Interviewer: The target is a HicA family toxin from a type II toxin-antitoxin system: MGALSNVSIAQFRAVLTMLGLRCVRTKGGHEAWQEEGMFRPVIFQTHVDPVPEFIIRSNIRTLGITREEFIRLLNS

The starting binder is this nanobody: QVQLVESGGGLVQAGGSLRLSCAASGFPFIYFNTAWFRRAPGKEREFVAYIPRFTGKTEYTDSVKGRFTISRDHAKNTVSLQMNSLRPEDTAVYYCAKMGVSSRYRANYWGQGTRVTVSA

The two are predicted to dock like this:
Amino acid sequence: MGALSNVSIAQFRAVLTMLGLRCVRTKGGHEAWQEEGMFRPVIFQTHVDPVPEFIIRSNIRTLGITREEFIRLLNS
Amino acid sequence: QVQLVESGGGLVQAGGSLRLSCAASGFPFIYFNTAWFRRAPGKEREFVAYIPRFTGKTEYTDSVKGRFTISRDHAKNTVSLQMNSLRPEDTAVYYCAKMGVSSRYRANYWGQGTRVTVSA
Repeated sequence: MGALSNVSIAQFRAVLTMLGLRCVRTKGGHEAWQEEGMFRPVIFQTHVDPVPEFIIRSNIRTLGITREEFIRLLNS
Repeated sequence: QVQLVESGGGLVQAGGSLRLSCAASGFPFIYFNTAWFRRAPGKEREFVAYIPRFTGKTEYTDSVKGRFTISRDHAKNTVSLQMNSLRPEDTAVYYCAKMGVSSRYRANYWGQGTRVTVSA
């Protein structure tokens, strides 16, 4: 199973919470999550579950973490 | 909310050692990039040491390399700064900081600080 191919919205929110981000905006079926000092938020659609793998990969880059670090947070 | 509390500061003679500790409430340190900063009287706050979340390379300012060691204790949920071969120039208030997820030099949260005085 691809490690990023079945990440639920609930799991993704949990990971963002563990990293210290908070939801700062909900608009048009999207959530934007951010912590103070981030240059741009993590954004994803709230009605697409599981979160598409492409979206997970893009947001891992925005978060500045590795795929392995993200997977460790998912399994926490 | 995140609260960071430093401890272990005090008065020590030059050449001595101290171990500073930073405890966090509400969040495991394994998930956070953490740094120590210090502020000497009349000077601006300066970076001392950095430990990234999970497994990554620690970093130090040049003046403390080889003398200071930053580490994380998962069981106690603390980050520590072992300070050896202390010099009077190390006298400062030391602050623990939780660094931003995508910025290694911009802190989100600061502790209240712990005072270290190194006498000649």

How does it sit, numbering each chain sequentially?

Designer: All structures and binding outcomes here are computed, not measured. In CDR3, Val101 nestles among the target's Leu19, Leu21, Met38 and Leu63, while Lys98 forms a salt bridge with target Glu35. In CDR2, Arg53 pairs with target Glu69, and Phe54 rests on the same helix. Tyr31 of CDR1 meets target Leu73 and Ser76.

Interviewer: What does Ser102Lys in CDR3 do?

Designer: Predicted affinity is lower. Serine lay against target Leu63, and the lysine variant cannot be placed reliably. A long, positive side chain may suit this spot poorly. The starting design remains the current lead.

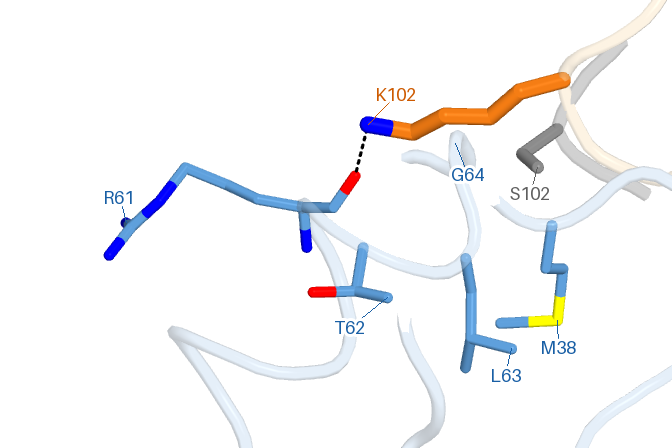
Ser102Lys, with the old side chain gray, the new one orange, and target Met38, Arg61, Thr62, Leu63 and Gly64 blue. In every panel, a dashed line is a polar contact in that particular model; the discussion ignores those that don't recur across predictions.

Interviewer: And Phe54Leu in CDR2 with Gly100Ala in CDR3?

Designer: The pair lowers predicted affinity and is dropped. Phe54 covered the target's Glu69, Arg72 and Leu73, while Gly100 only grazed its Glu35. The new arrangement is uncertain, so contacts cannot say which mutation is responsible.

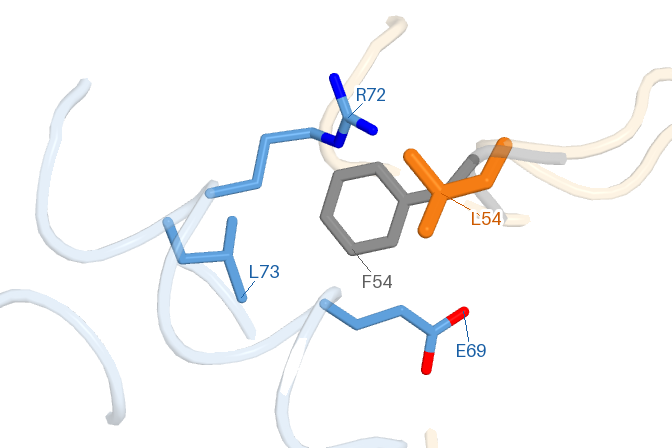
Phe54Leu beside target Glu69, Arg72 and Leu73.

Interviewer: What about Phe54Leu with Gly100Val?

Designer: Predicted affinity is much higher, making this the current lead. Leu54 keeps phenylalanine's partners, and Val100 settles against target Gly37 and Met38. The binder's Arg106 and Asn108 gain hydrogen bonds to the target's Gly37 backbone and Glu35, respectively. Only valine versus alanine separates this round from the previous one, suggesting that the branched side chain fills space a methyl cannot. Leucine's own contribution is unknown.

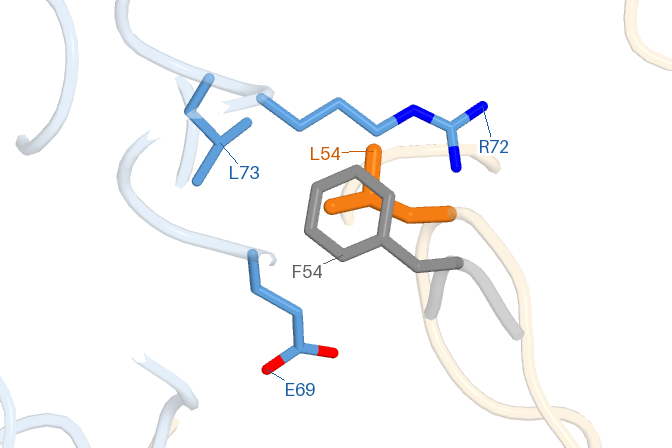
Phe54Leu with target Glu69, Arg72 and Leu73.

Interviewer: From there, how does Tyr31Ala with Ser102Met fare?

Designer: It has far lower predicted affinity. The Tyr31 ring lay on target Met18 and Leu73, while Ser102 skimmed the target around Met38 and Leu63. No dependable pose emerges. Losing the ring's hydrophobic cover, crowding position 102, or both could explain it.

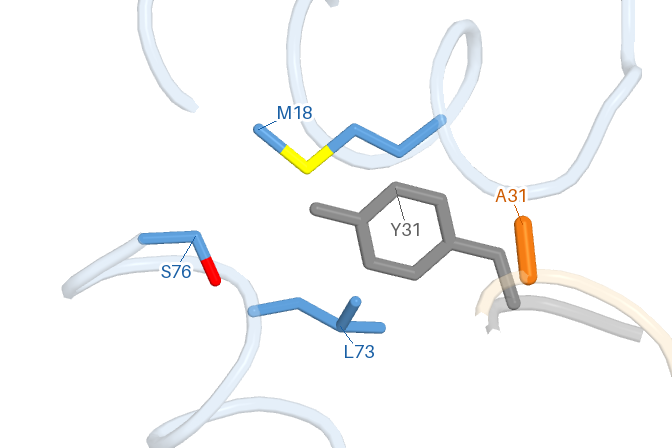
Tyr31Ala laid onto the earlier design's pose, near target Met18, Leu73 and Ser76.

Interviewer: What happens with Arg53Val and Thr55Ile, both in CDR2?

Designer: Predicted affinity falls steeply. Arg53 had a salt bridge to target Glu69, and Thr55 a hydrogen bond to target Arg72. The variant's placement is unclear, but neither hydrocarbon side chain can supply those polar interactions, which probably matters on this charged stretch of helix.

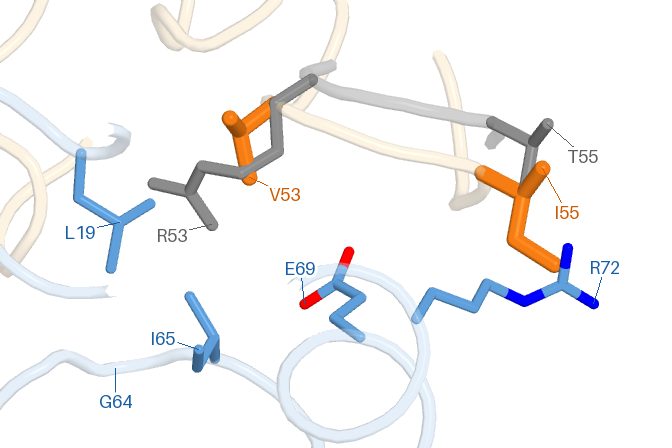
Arg53Val and Thr55Ile near target Ile65, Glu69 and Arg72.

Interviewer: And Arg53Met with Ser102Leu?

Designer: Much lower predicted affinity again, with no trustworthy pose. Methionine offers much of arginine's length but no charge for target Glu69. Leucine adds bulk where serine brushed target Met38 and Leu63. Either could be at fault.

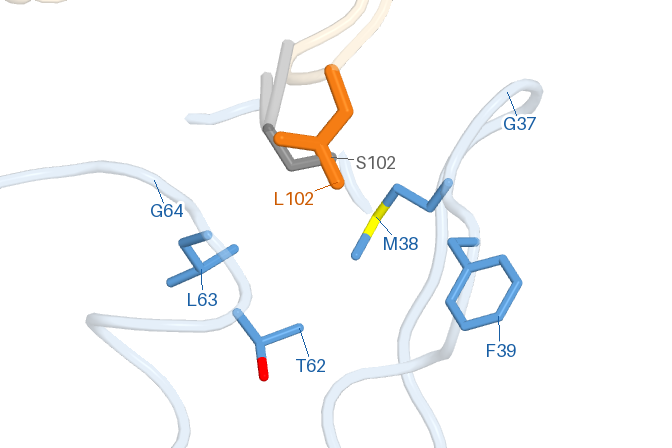
Ser102Leu among target Met38, Phe39, Thr62 and Leu63.

Interviewer: What about Thr55Ser plus Arg106Thr in CDR3?

Designer: Predicted affinity is about unchanged, so the current lead stays. Serine retains a hydroxyl and the hydrogen bond to target Arg72. Thr106 gives up arginine's contacts with target Gly37 and Phe39, while binder Val101 picks up target Leu63. Those arginine contacts seem dispensable, or their loss is offset.

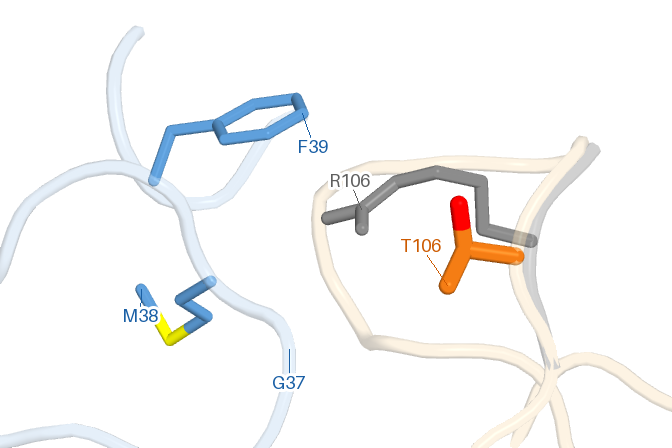
Arg106Thr beside target Gly37, Met38 and Phe39.

Interviewer: What does Ser102Asp do?

Designer: It gives higher predicted affinity and joins the current lead. Where serine made only glancing contact, aspartate leans on target Met38 and hydrogen-bonds to the backbone of target Phe39. A short carboxylate is a good acceptor for a backbone NH, which may explain why it outdoes lysine, methionine and leucine, though the latter two came with other mutations. Binder Val101 also gains target Leu63, while Arg106 loses its packing against target Gly37.

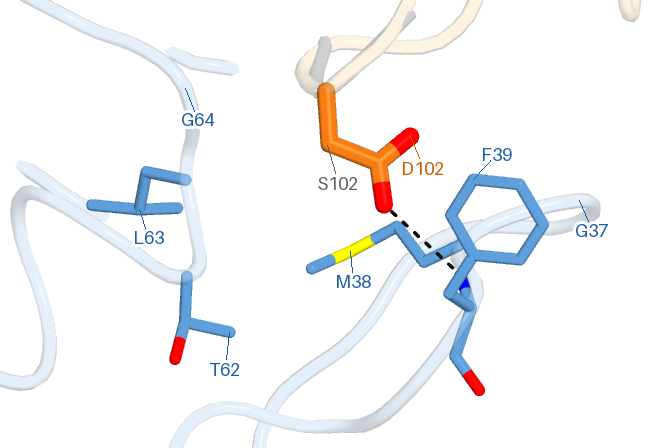
Ser102Asp among target Gly37, Met38, Phe39 and Leu63.

Interviewer: How about Leu54Phe with Val101Leu?

Designer: Predicted affinity is far lower. Phe54 misses target Arg72, which leucine touched. Leu101 holds on to the target's Leu19, Leu21 and Glu35 but loses its Met38 and Leu63. A new bond from binder Arg53 to the target's Leu63 backbone does not compensate. Valine may fit this hydrophobic patch more closely, although the two mutations cannot be separated.

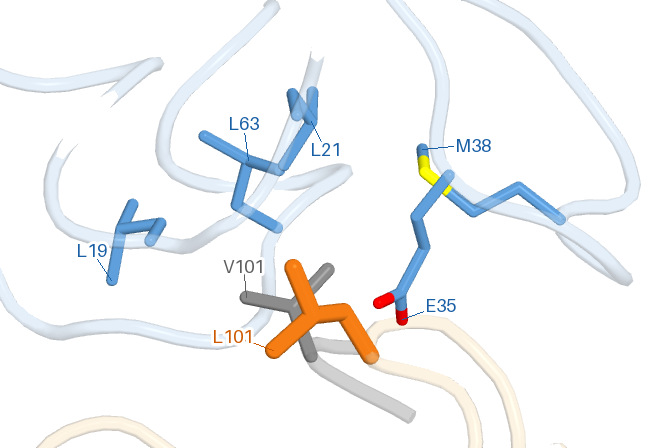
Val101Leu with target Leu19, Leu21, Glu35, Met38 and Leu63.

Interviewer: And Arg53Tyr with Arg106Tyr?

Designer: A large drop in predicted affinity follows, and the pose is unresolved. Arg53 touched target Leu19 and Ile65 and paired with its Glu69, while Arg106 bonded to the target's Gly37 backbone. Since position 106 tolerated threonine, the lost salt bridge is a natural suspect, but a ring at 106 could also interfere.

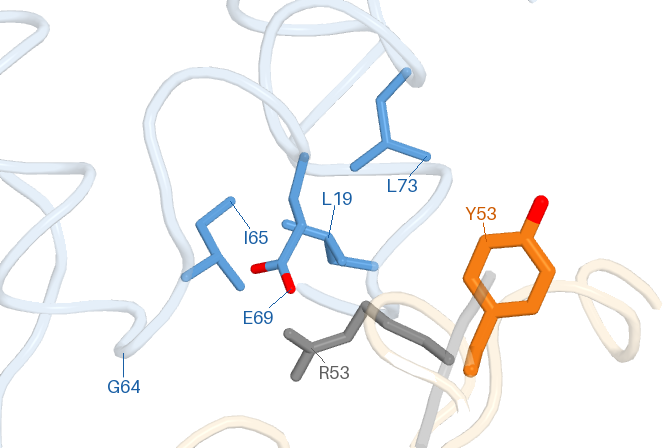
Arg53Tyr near target Leu19, Ile65 and Glu69.

Interviewer: What comes of Met99Glu and Asn108Tyr in CDR3?

Designer: They leave predicted affinity much lower. Met99 sat at the edge of target Glu35, and Asn108 hydrogen-bonded to that residue and the target's Glu36 backbone. Without a reliable structure, I can only infer that glutamate repels this acidic loop, or that tyrosine cannot reproduce the small amide's bonds.

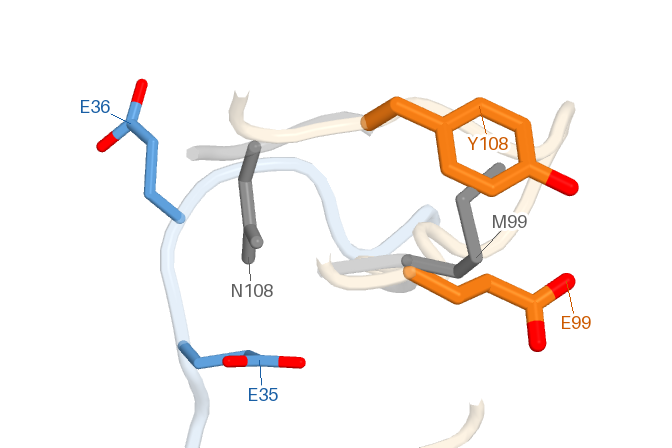
Asn108Tyr and Met99Glu laid onto the earlier design's pose, beside target Glu35 and Glu36.

Interviewer: And Lys98Arg with Arg106Phe?

Designer: Predicted affinity is sharply lower, with no settled placement. Lys98 paired with target Glu35, and arginine keeps the charge but changes its reach and shape. Phenylalanine's side chain cannot hydrogen-bond to the target's Gly37 backbone, Arg106's partner. Either salt-bridge geometry or aromatic bulk may be the trouble.

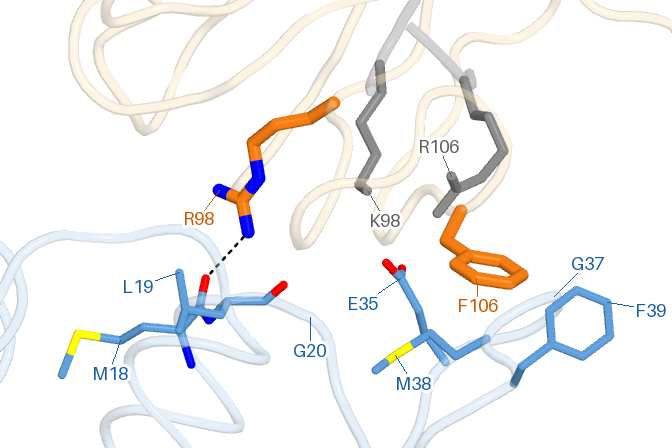
Lys98Arg and Arg106Phe near target Glu35, Gly37, Met38 and Phe39.

Interviewer: What about Pro52Arg in CDR2 with Met99Leu?

Designer: Predicted affinity rises, and both enter the current lead. Proline had no stable contact, whereas Arg52 lies against target Glu69 and forms a salt bridge with it, alongside binder Arg53. The Leu54 backbone also gains a hydrogen bond to target Arg72. Leu99, like methionine, just brushes target Glu35. The contacts point to arginine, though the round does not isolate it.

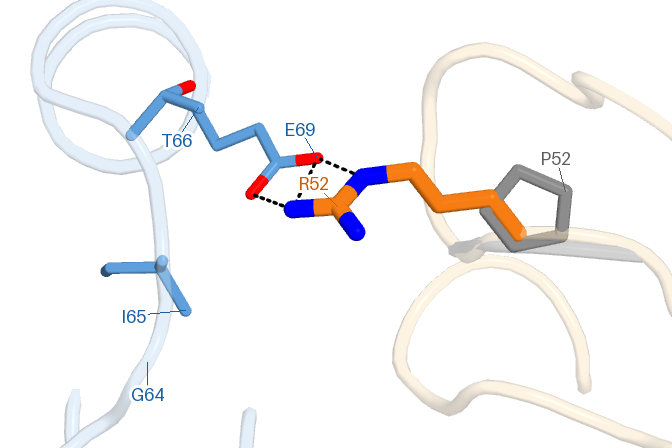
Pro52Arg beside target Gly64, Ile65, Thr66 and Glu69.

Interviewer: How do Leu54Asp and Leu99His fare?

Designer: Together they lower predicted affinity greatly. Leu54 lay across target Glu69, Arg72 and Leu73, while Leu99 was peripheral. The variant has no clear pose. Aspartate plausibly removes hydrophobic cover and brings negative charge near target Glu69, but histidine may contribute too.

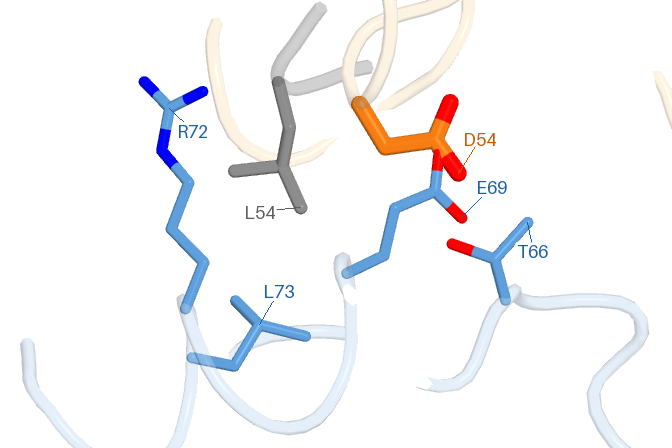
Leu54Asp laid onto the earlier design's pose, near target Glu69, Arg72 and Leu73.

Interviewer: And Arg52Tyr alone?

Designer: Predicted affinity is far lower, and the binder's position becomes uncertain. Neutral tyrosine cannot replace the salt bridge to target Glu69. This single mutation supports a real role for arginine, although the ring's shape may hurt as well as the missing charge.

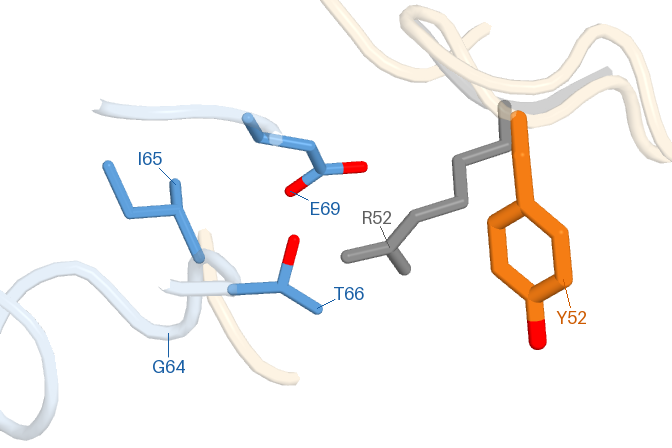
Arg52Tyr laid onto the earlier design's pose, near target Ile65, Thr66 and Glu69.

Interviewer: What happens with Ile30Leu in CDR1 and Val101Ala?

Designer: The result is much lower predicted affinity. Ile30 scarcely reached target Arg72, and leucine makes no lasting contact. Ala101 keeps its backbone bond to target Glu35 but loses the target's Leu19, Leu21, Met38 and Leu63. CDR2 contacts shift too, but the vacated hydrophobic patch seems the likeliest cause.

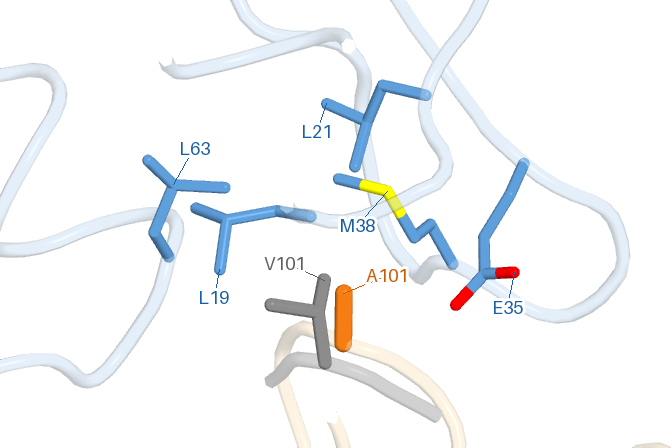
Val101Ala with target Leu19, Leu21, Glu35, Met38 and Leu63.

Interviewer: And Leu54Phe with Val100Pro?

Designer: Predicted affinity drops a long way, leaving no convincing pose. Leu54 fitted against the target helix, and Val100 against target Gly37 and Met38. Proline restricts the backbone and may distort CDR3, while phenylalanine may fit the helix less well.

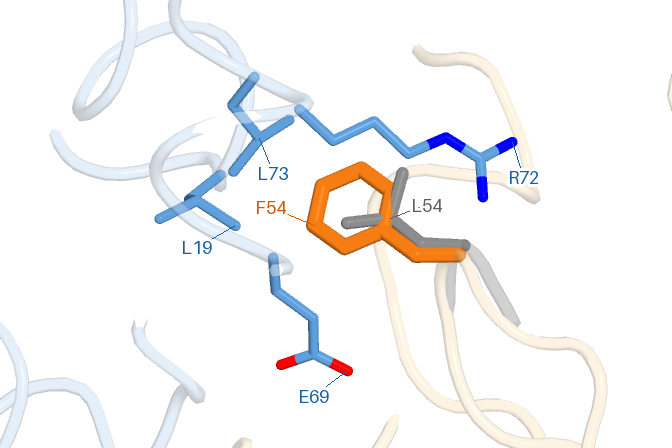
Leu54Phe laid onto the earlier design's pose, near target Glu69, Arg72 and Leu73.

Interviewer: What about Arg53Tyr with Asp102Leu?

Designer: Predicted affinity is much lower. Arg53 engaged the target's Gly64 backbone, Ile65 and Glu69, and Asp102 engaged its Met38 and Phe39 backbone. The new contacts cannot be read with confidence, but each mutation removes a charged group that appeared to have a polar partner.

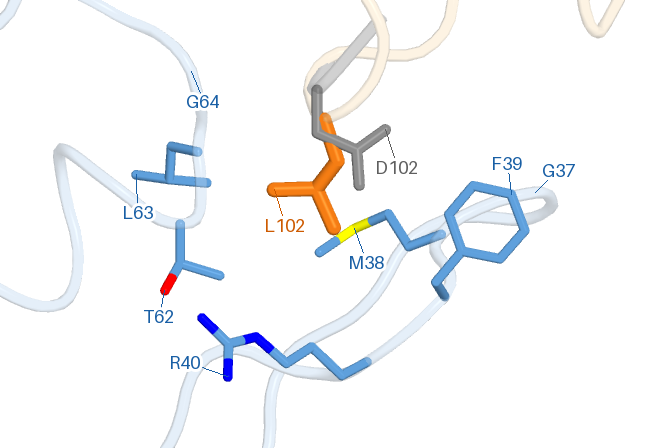
Asp102Leu among target Met38, Phe39, Arg40 and Leu63.

Interviewer: Which design comes out best overall?

Designer: The one carrying Pro52Arg, Phe54Leu, Met99Leu, Gly100Val and Ser102Asp. Its predicted affinity is far higher than the starting design's, and its interface is modelled with confidence. Its sequence is: QVQLVESGGGLVQAGGSLRLSCAASGFPFIYFNTAWFRRAPGKEREFVAYIRRLTGKTEYTDSVKGRFTISRDHAKNTVSLQMNSLRPEDTAVYYCAKLVVDSRYRANYWGQGTRVTVSA

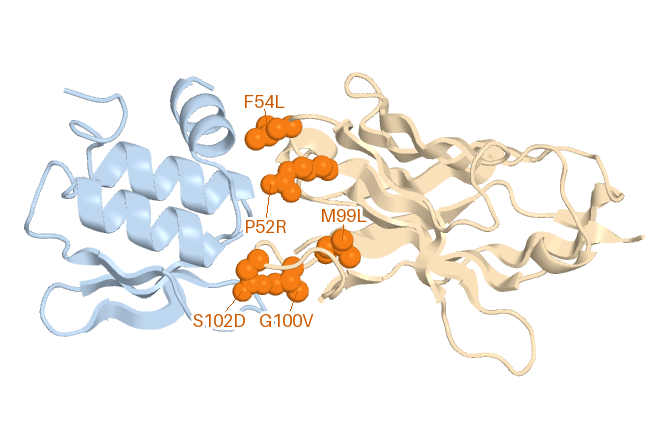
The final complex, with the target pale blue, the binder pale orange, and side chains that differ from the start as orange spheres.

Interviewer: So what does this target want from a binder?

Designer: The predictions favor closely fitted hydrophobic side chains bordered by matched polar ones. In CDR3, that means Val100 against target Gly37 and Met38, and Val101 in the target's leucine-rich patch. Around them, Asp102 bonds to the target's Phe39 backbone, while Lys98 and Asn108 engage its Glu35. In CDR2, they favor arginines at 52 and 53 facing target Glu69, with Leu54 covering target Leu73 alongside CDR1's Tyr31.

They disfavor uncharged replacements for those arginines, resizing Val101, alanine or proline at 100, bulky side chains at 102, acids at 54 or 99, and rings at 106 or 108. Most of those cautions come from paired mutations. The cleanest evidence favors arginine over tyrosine at 52, valine over alanine at 100, and aspartate over serine at 102.